Researcher: The target is human probable carboxypeptidase X1 (CPXM1): TGCPPLGLESLRVSDSRLEASSSQSFGLGPHRGRLNIQSGLEDGDLYDGAWCAEEQDADPWFQVDAGHPTRFSGVITQGRNSVWRYDWVTSYKVQFSNDSRTWWGSRNHSSGMDAVFPANSDPETPVLNLLPEPQVARFIRLLPQTWLQGGAPCLRAEILAC

The starting nanobody is: EVQLLESGGGEVQPGGSLRLSCAASGFTFSSYAISWYRQAPGKQREWVSTIYSGGKTNYAESVKGRFTISRDNAKNTLYLQMSSLRAEDTAVYYCARHGSKGDYAFDYWGQGTLVTVKP

In silico complex, binder last:
Amino acid sequence: TGCPPLGLESLRVSDSRLEASSSQSFGLGPHRGRLNIQSGLEDGDLYDGAWCAEEQDADPWFQVDAGHPTRFSGVITQGRNSVWRYDWVTSYKVQFSNDSRTWWGSRNHSSGMDAVFPANSDPETPVLNLLPEPQVARFIRLLPQTWLQGGAPCLRAEILAC
Amino acid sequence: EVQLLESGGGEVQPGGSLRLSCAASGFTFSSYAISWYRQAPGKQREWVSTIYSGGKTNYAESVKGRFTISRDNAKNTLYLQMSSLRAEDTAVYYCARHGSKGDYAFDYWGQGTLVTVKP
Repeated sequence: TGCPPLGLESLRVSDSRLEASSSQSFGLGPHRGRLNIQSGLEDGDLYDGAWCAEEQDADPWFQVDAGHPTRFSGVITQGRNSVWRYDWVTSYKVQFSNDSRTWWGSRNHSSGMDAVFPANSDPETPVLNLLPEPQVARFIRLLPQTWLQGGAPCLRAEILAC
Repeated sequence: EVQLLESGGGEVQPGGSLRLSCAASGFTFSSYAISWYRQAPGKQREWVSTIYSGGKTNYAESVKGRFTISRDNAKNTLYLQMSSLRAEDTAVYYCARHGSKGDYAFDYWGQGTLVTVKP
């Protein structure tokens, strides 16, 4: 009954359509922010299991370009899959755009303010948030608001869209 | 500031046991993989064991079955239980915090604790 995955997990959305405000390293870049992606196990393997913004990034965001106007209906997030360090986002906001320049937020009808979605509390359990109202846009951003104390904003995601 | 303080070293006869501790402060201990390394005089530093943030453990082949790594997240303390000790285990033992995977470097080290196994 709900909208299907856009395709972060399945790789239907290519790496070139994923962007972020910052990354701690190449192996924690936006191309790693895909639901269920797993870390490598060897010390020389550069790829870990999440996107992680730099710790000093005051306005972290993770962005998906759907490539065309798309009806976004929900977001699924996970924390960081890692053999080295666990991190996770505990709340986030969602924004949309048609041109990646002008953004509007998903709103909470009750308060009239931007909605804040509860996110993760462990590295692996996926958490689904349906948008209060689906939005038609080309771009969607997740904007971490809070995360594990003493850690960094890290996530893996899937987007539900029709 | 991140600090790692090793203790528990000493002299022991072959076949004996020792328990090393590493007290951690200045960071969220439970979120990091932490390792033990050792360095004998005149030799390169050698990896001994790692405990990962989720509790999984791994060991160098030379210590497997004799050493046990553990952590107490409530006390911010890493342990290494050593048994069946041999002369070749003589070394200064260090605990080290892993950085994020993309950094490669262990980003903080303790000052070490000496273990001497009499020949």

Modeller: All structures and binding outcomes here are computed, not measured.

Researcher: Numbering each chain sequentially, tell me whether the nanobody swaps Ser100Tyr + Tyr104Trp affect binding.

Modeller: They don't appear to: predicted binding stays equally poor. Both enlarge CDR3 side chains, but neither design settles into a reliable pose, so there are no contacts to compare. The start remains the baseline.

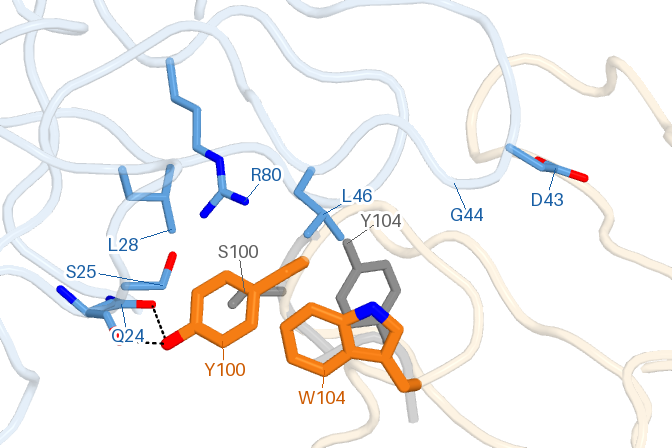
Ser100Tyr + Tyr104Trp, with old side chains gray, new ones orange and target residues, including Leu28, Asp43 and Leu46, blue. Dashes in these pictures mark polar contacts in a single prediction; the text counts only contacts that most of the models share.

Researcher: What should we expect from Lys101Trp?

Modeller: Likely binding as poor as the baseline's. An aromatic ring replaces a positive charge in CDR3, but the binder's placement stays uncertain, and the swap is dropped.

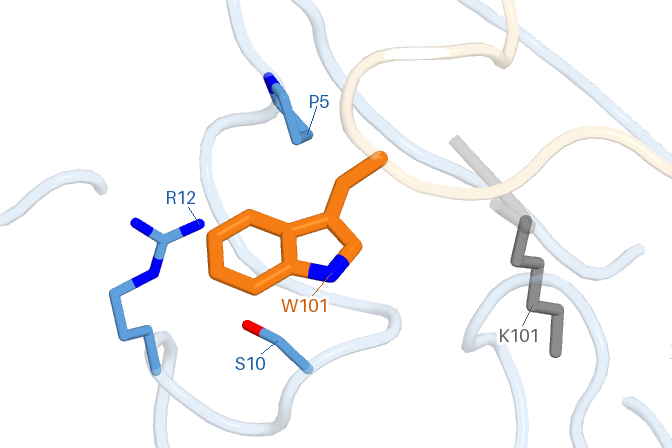
Lys101Trp with target Pro5, Ser10 and Arg12, the old binder overlaid on the new pose.

Researcher: What's the outcome of Ser31His + Ser53Thr + Ser100Tyr?

Modeller: A large predicted improvement, and a defined pose emerges. In CDR1, His31 rests against target Tyr86 and Leu148, forming a backbone-to-backbone hydrogen bond with Tyr86. In CDR2, Thr53 hydrogen-bonds to the backbone of target Val83 and packs against Val83, Arg85 and Tyr86. Binder Tyr100 only grazes target Gln24 and Trp84.

The histidine ring and threonine's extra methyl may help seat the binder against this loop, though no swap is isolated. This becomes the baseline.

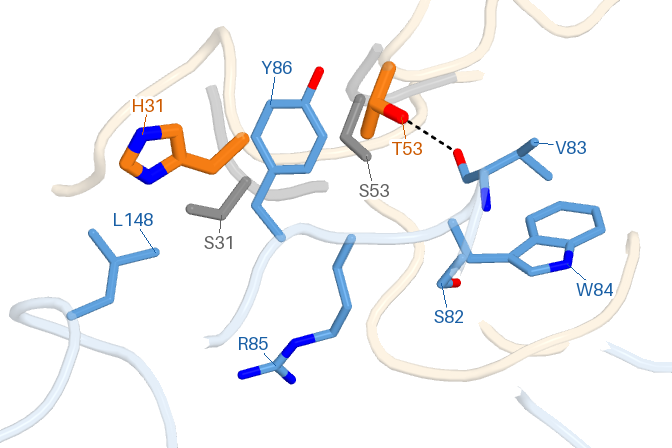
Ser53Thr + Ser31His with target Ser82 through Tyr86 and Leu148.

Researcher: Is Gly99Glu a neutral change?

Modeller: Yes, it is predicted to be. In CDR3, a backbone hydrogen bond to target Arg85 gives way to a salt bridge and packing with it. However, the glutamate lies near the target's negative Glu55, and binder Lys101 loses contacts, which may offset the gain. Gly99 stays.

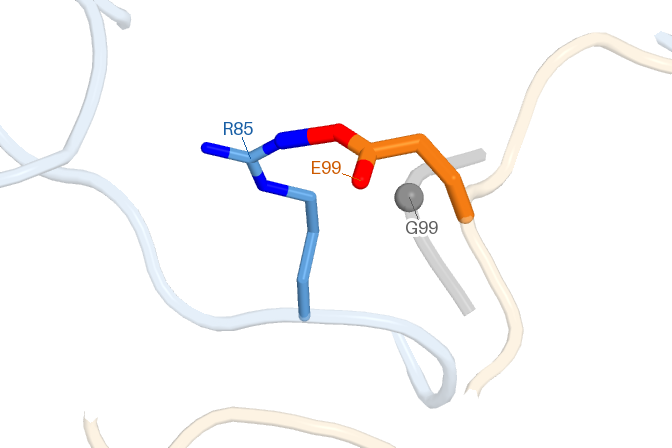
Gly99Glu with target Arg85.

Researcher: Would Tyr100Ile tighten or loosen the grip?

Modeller: Neither, in the model. Tyrosine skims target Gln24 and Trp84, and isoleucine skims those and Arg80. In this pose, there seems to be little packing to lose by removing the ring. Tyr100 stays.

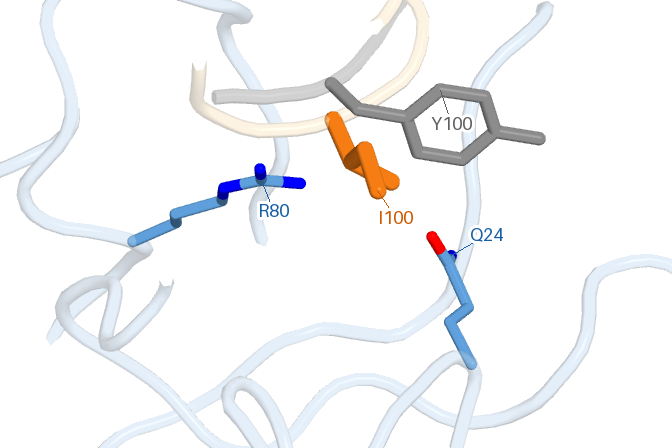
Tyr100Ile with target Gln24 and Arg80.

Researcher: Would Lys101Pro + Gly102Ser strengthen binding?

Modeller: No, predicted binding stays roughly where it was. Binder Lys101 has a salt bridge to target Asp45 and hydrogen bonds to the backbones of Gly40, Glu42 and Tyr47. Proline trades these for hydrophobic contact with target Leu28 and Leu46, while position 102 remains peripheral. The pose shifts and binder Thr53 gains contacts, perhaps compensating. The baseline is unchanged.

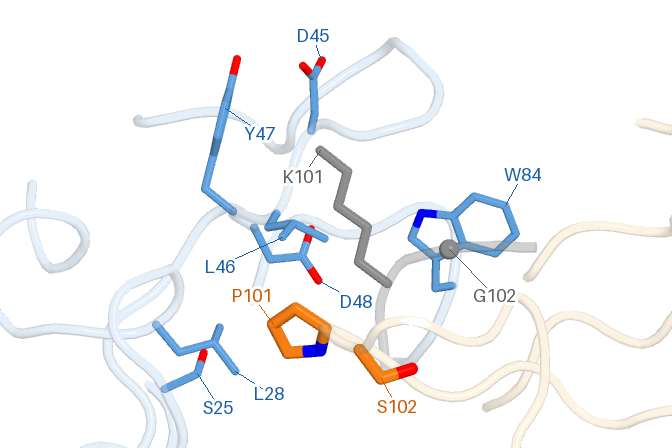
Lys101Pro + Gly102Ser with target residues including Leu28, Asp45, Leu46 and Trp84.

Researcher: Tell me whether Lys56Arg + Gly102Arg affects binding.

Modeller: It seems to: predicted binding improves. Where Gly102 only brushes target Trp84, Arg102 lies against it and forms a salt bridge with target Asp43. In CDR2, Arg56 lightly meets target Leu41 and Val83, whereas lysine has no lasting contact. Binder Tyr52 gains a hydrogen bond to Asp43, and Thr53 adds contacts as Lys101 loses some. Engaging that aspartate plausibly helps, but the swaps can't be separated. Both carry forward.

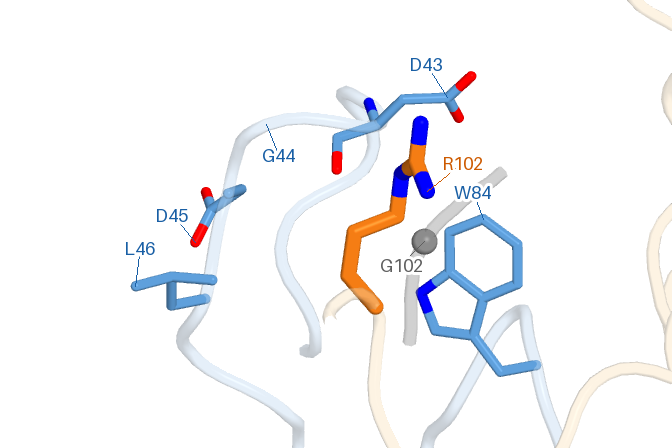
Gly102Arg with target Asp43 through Leu46 and Trp84.

Researcher: How should Thr50Arg + Gly99Asp + Lys101Pro + Asp103Gly + Ala105Ser compare with that baseline?

Modeller: Binding is predicted to improve. In CDR2, Thr50 makes no steady contact, but Arg50 pairs with target Asp43 and packs against Trp84. Previously marginal CDR3 positions also engage: Asp99 forms a salt bridge with target Arg85, and Pro101 sits against target Gln24 and Leu28. Binder positions 103 and 105 stay off the interface.

Binder Tyr100 gains packing against target Asp48 and Trp84, while Arg102 leaves Trp84. Matching both target charges may explain the gain, though credit belongs to the group. All five enter the baseline.

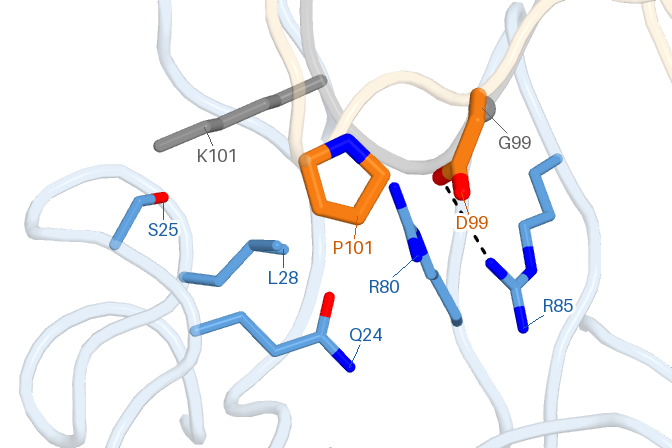
Lys101Pro + Gly99Asp with target Gln24, Ser25, Leu28, Arg80 and Arg85.

Researcher: What's the outcome of Arg56Lys + Arg102Lys + Tyr104Trp?

Modeller: A reduction in predicted binding. Binder Arg56 now hydrogen-bonds to the backbone of target Leu41, and the shorter lysine loses that bond. Neither residue at 102 holds a contact. Tyr104 only grazes target Leu46, whereas Trp104 packs against target Asp43 and Trp84 and bonds to Asp43's backbone. The lost bond may outweigh these additions, or the bulkier ring may have a cost of its own. The variant is dropped.

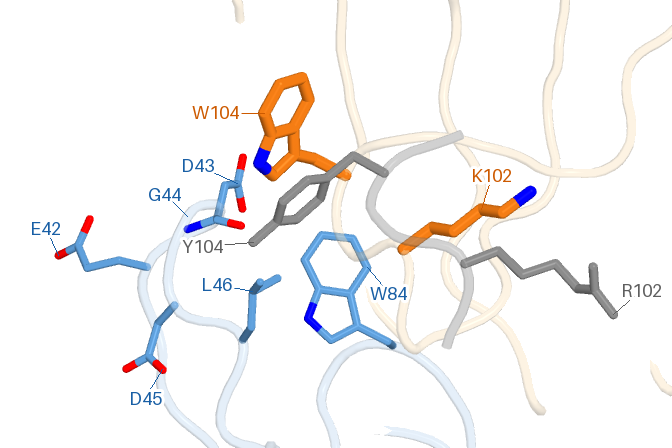
Tyr104Trp + Arg102Lys with target Glu42 through Leu46 and Trp84.

Researcher: Is Arg56Lys + Tyr100Trp neutral?

Modeller: No, it's predicted to be detrimental. The bond to target Leu41 disappears again. Trp100 spreads its packing to target Gly27 and Leu28, but lacks tyrosine's hydrogen bonds to the backbones of Leu46 and Tyr47. Both weaker variants share Arg56Lys, which suggests that arginine matters without proving it. The baseline stands.

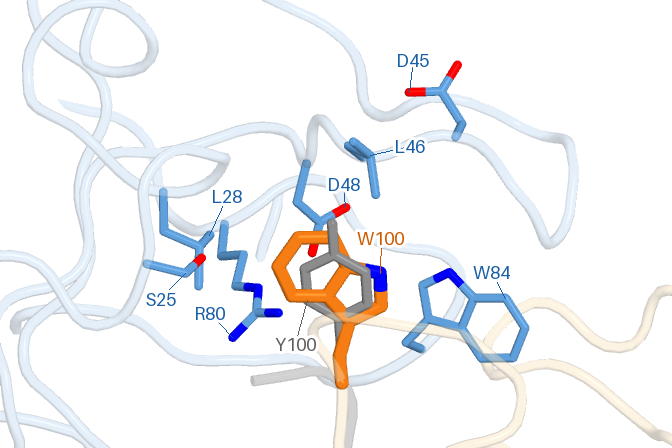
Tyr100Trp with target residues including Leu28, Leu46, Asp48 and Trp84.

Researcher: Would Asn58Lys + His98Tyr + Ser105Asp tighten or loosen the grip?

Modeller: Neither, by the prediction. In CDR2, Lys58 turns asparagine's glancing contact with target Asp43 into a salt bridge. In CDR3, either ring at 98 rests on target Trp84, and 105 has no steady partner. Binder Asp99 gains a bridge to target Arg80, but Tyr100 and Pro101 lose some packing, so the changes may cancel. The variant isn't adopted.

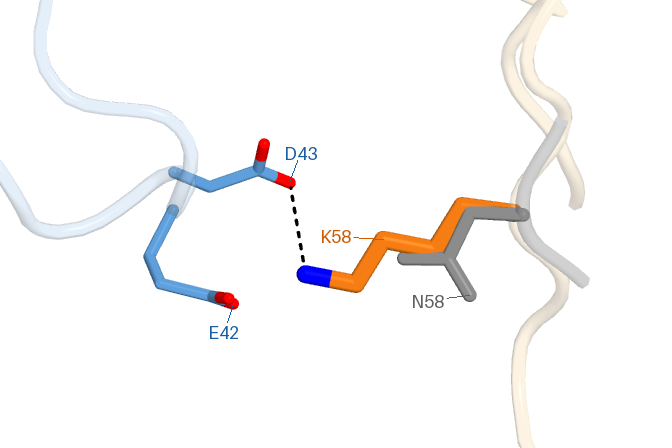
Asn58Lys with target Glu42 and Asp43.

Researcher: Would Thr28Lys + Ser105Asp strengthen the grip?

Modeller: No, modelled binding stays about level. Neither position 28 in CDR1 nor 105 holds a target contact before or after, so the new charges presumably find nothing to pair with. The baseline remains.

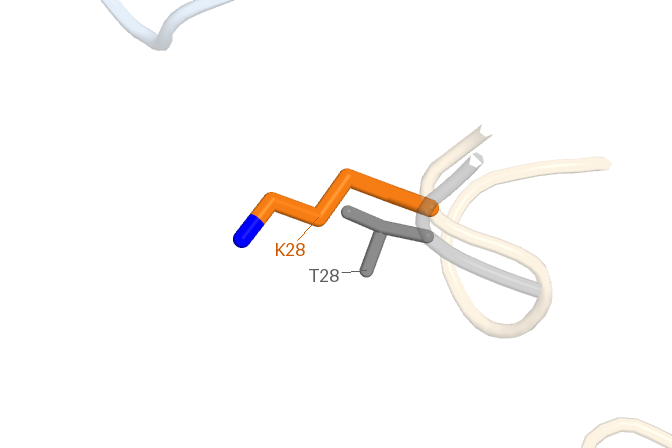
Thr28Lys, with no target residue near enough to draw.

Researcher: Tell me whether Asn58Lys + Ser105Asp affects binding.

Modeller: It seems to: predicted binding improves slightly. Lys58 again bridges to target Asp43, which asparagine scarcely reaches, while Asp105 stays unengaged. Binder Pro101 loses its packing against target Gln24. The bridge is a plausible but modest contributor, since the same pair with His98Tyr gives no clear gain. This is the new baseline.

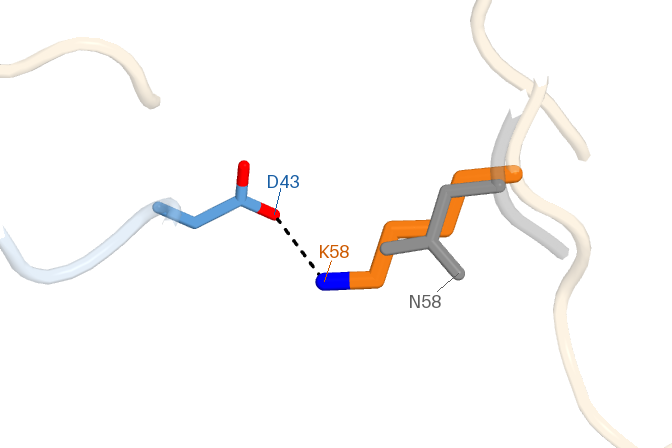
Asn58Lys with target Asp43.

Researcher: What's expected of Asp99Glu + Phe106Tyr?

Modeller: Likely binding comparable to the baseline's. Either acid bridges to target Arg85. The longer glutamate adds packing there but again approaches target Glu55, and binder Tyr100 loses its bond to the backbone of target Leu46. Neither ring at CDR3 position 106 engages the target. Extra reach seems to bring no net benefit, and neither swap is kept.

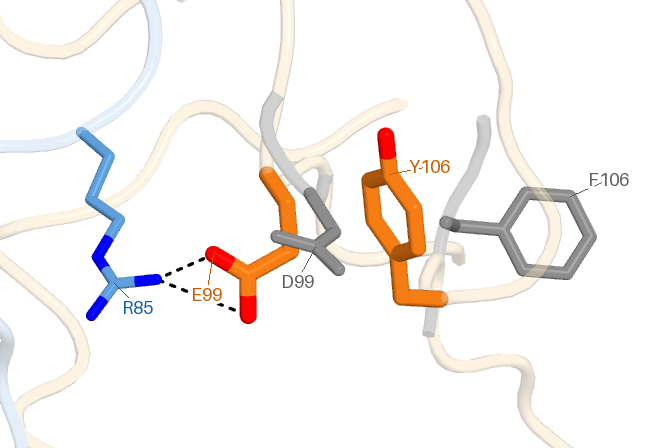
Asp99Glu + Phe106Tyr with target Arg85.

Researcher: What's the outcome of Lys58Asn + Glu61Asp?

Modeller: No meaningful predicted shift. Restoring asparagine removes a salt bridge to target Asp43, and framework position 61 has no steady contact either way. This fits a minor role for Lys58, perhaps because binder Arg50 and Tyr52 already engage that aspartate. The baseline keeps Lys58 and Glu61.

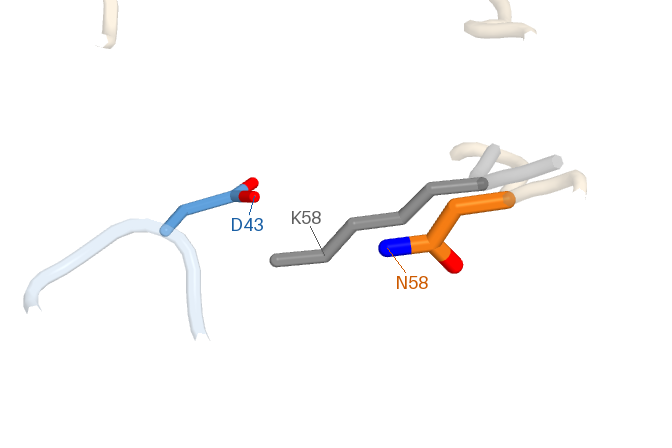
Lys58Asn with target Asp43.

Researcher: Is Gly103Ser neutral?

Modeller: Yes, as modelled. Neither residue at this CDR3 position holds on to the target, but its neighbours adjust. Binder Pro101 gains packing against target Gln24 and Leu28, and Arg102 against target Ser25. Meanwhile, binder Asp99 loses its salt bridge and Tyr100 a hydrogen bond. These may balance out, and Gly103 stays.

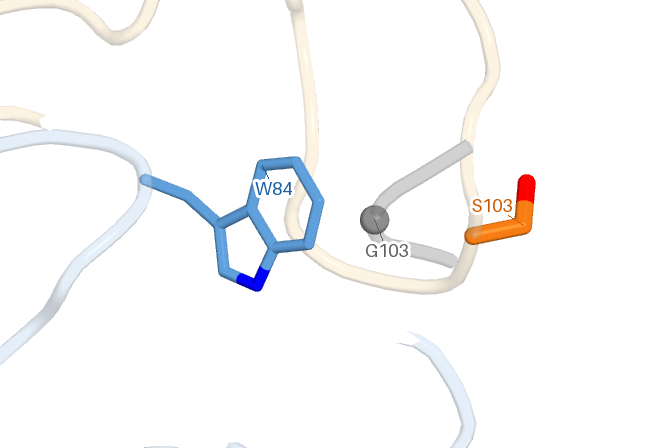
Gly103Ser with target Trp84.

Researcher: Which design is best overall?

Modeller: The one carrying Ser31His + Thr50Arg + Ser53Thr + Lys56Arg + Asn58Lys + Gly99Asp + Ser100Tyr + Lys101Pro + Gly102Arg + Asp103Gly + Ala105Asp. It is predicted to bind far better than the start, with moderate confidence in its interface.

Its sequence is: EVQLLESGGGEVQPGGSLRLSCAASGFTFSHYAISWYRQAPGKQREWVSRIYTGGRTKYAESVKGRFTISRDNAKNTLYLQMSSLRAEDTAVYYCARHDYPRGYDFDYWGQGTLVTVKP

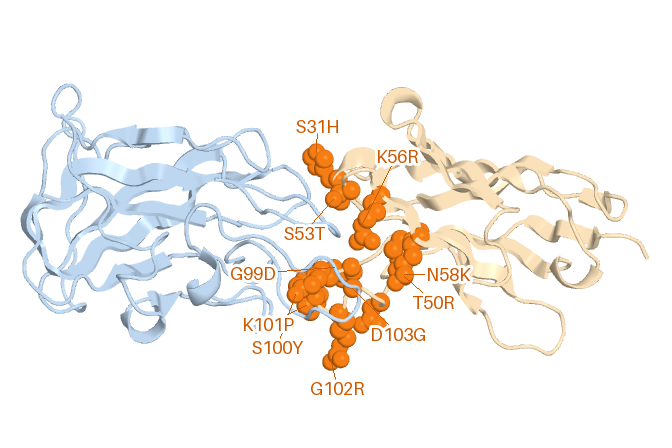
The whole final complex, with the target pale blue, the binder pale orange and side chains that differ from the start as orange spheres.

Researcher: What does this target want from a binder?

Modeller: The predictions favor a close fit along the target loop from Ser82 to Tyr86. Binder His31, Ala33 and Thr53 pair their backbones with it, while the rings of Tyr52, His98 and Tyr100 gather around target Trp84. A ring at 31 and a small, branched polar residue at 53 appear to suit this surface.

They also favor matched charges: binder Arg50, and less importantly Lys58, facing target Asp43, and an acid at 99 facing target Arg85, although that bridge doesn't seem essential. Arginine at 56 and tyrosine at 100 supply hydrogen bonds to the target's backbone.

They disfavor lysine at 56 combined with tryptophan at 100, or with Lys102 and Trp104, despite the extra packing. Swaps at positions away from the target, such as 28, 61 and 106, show no sign of helping.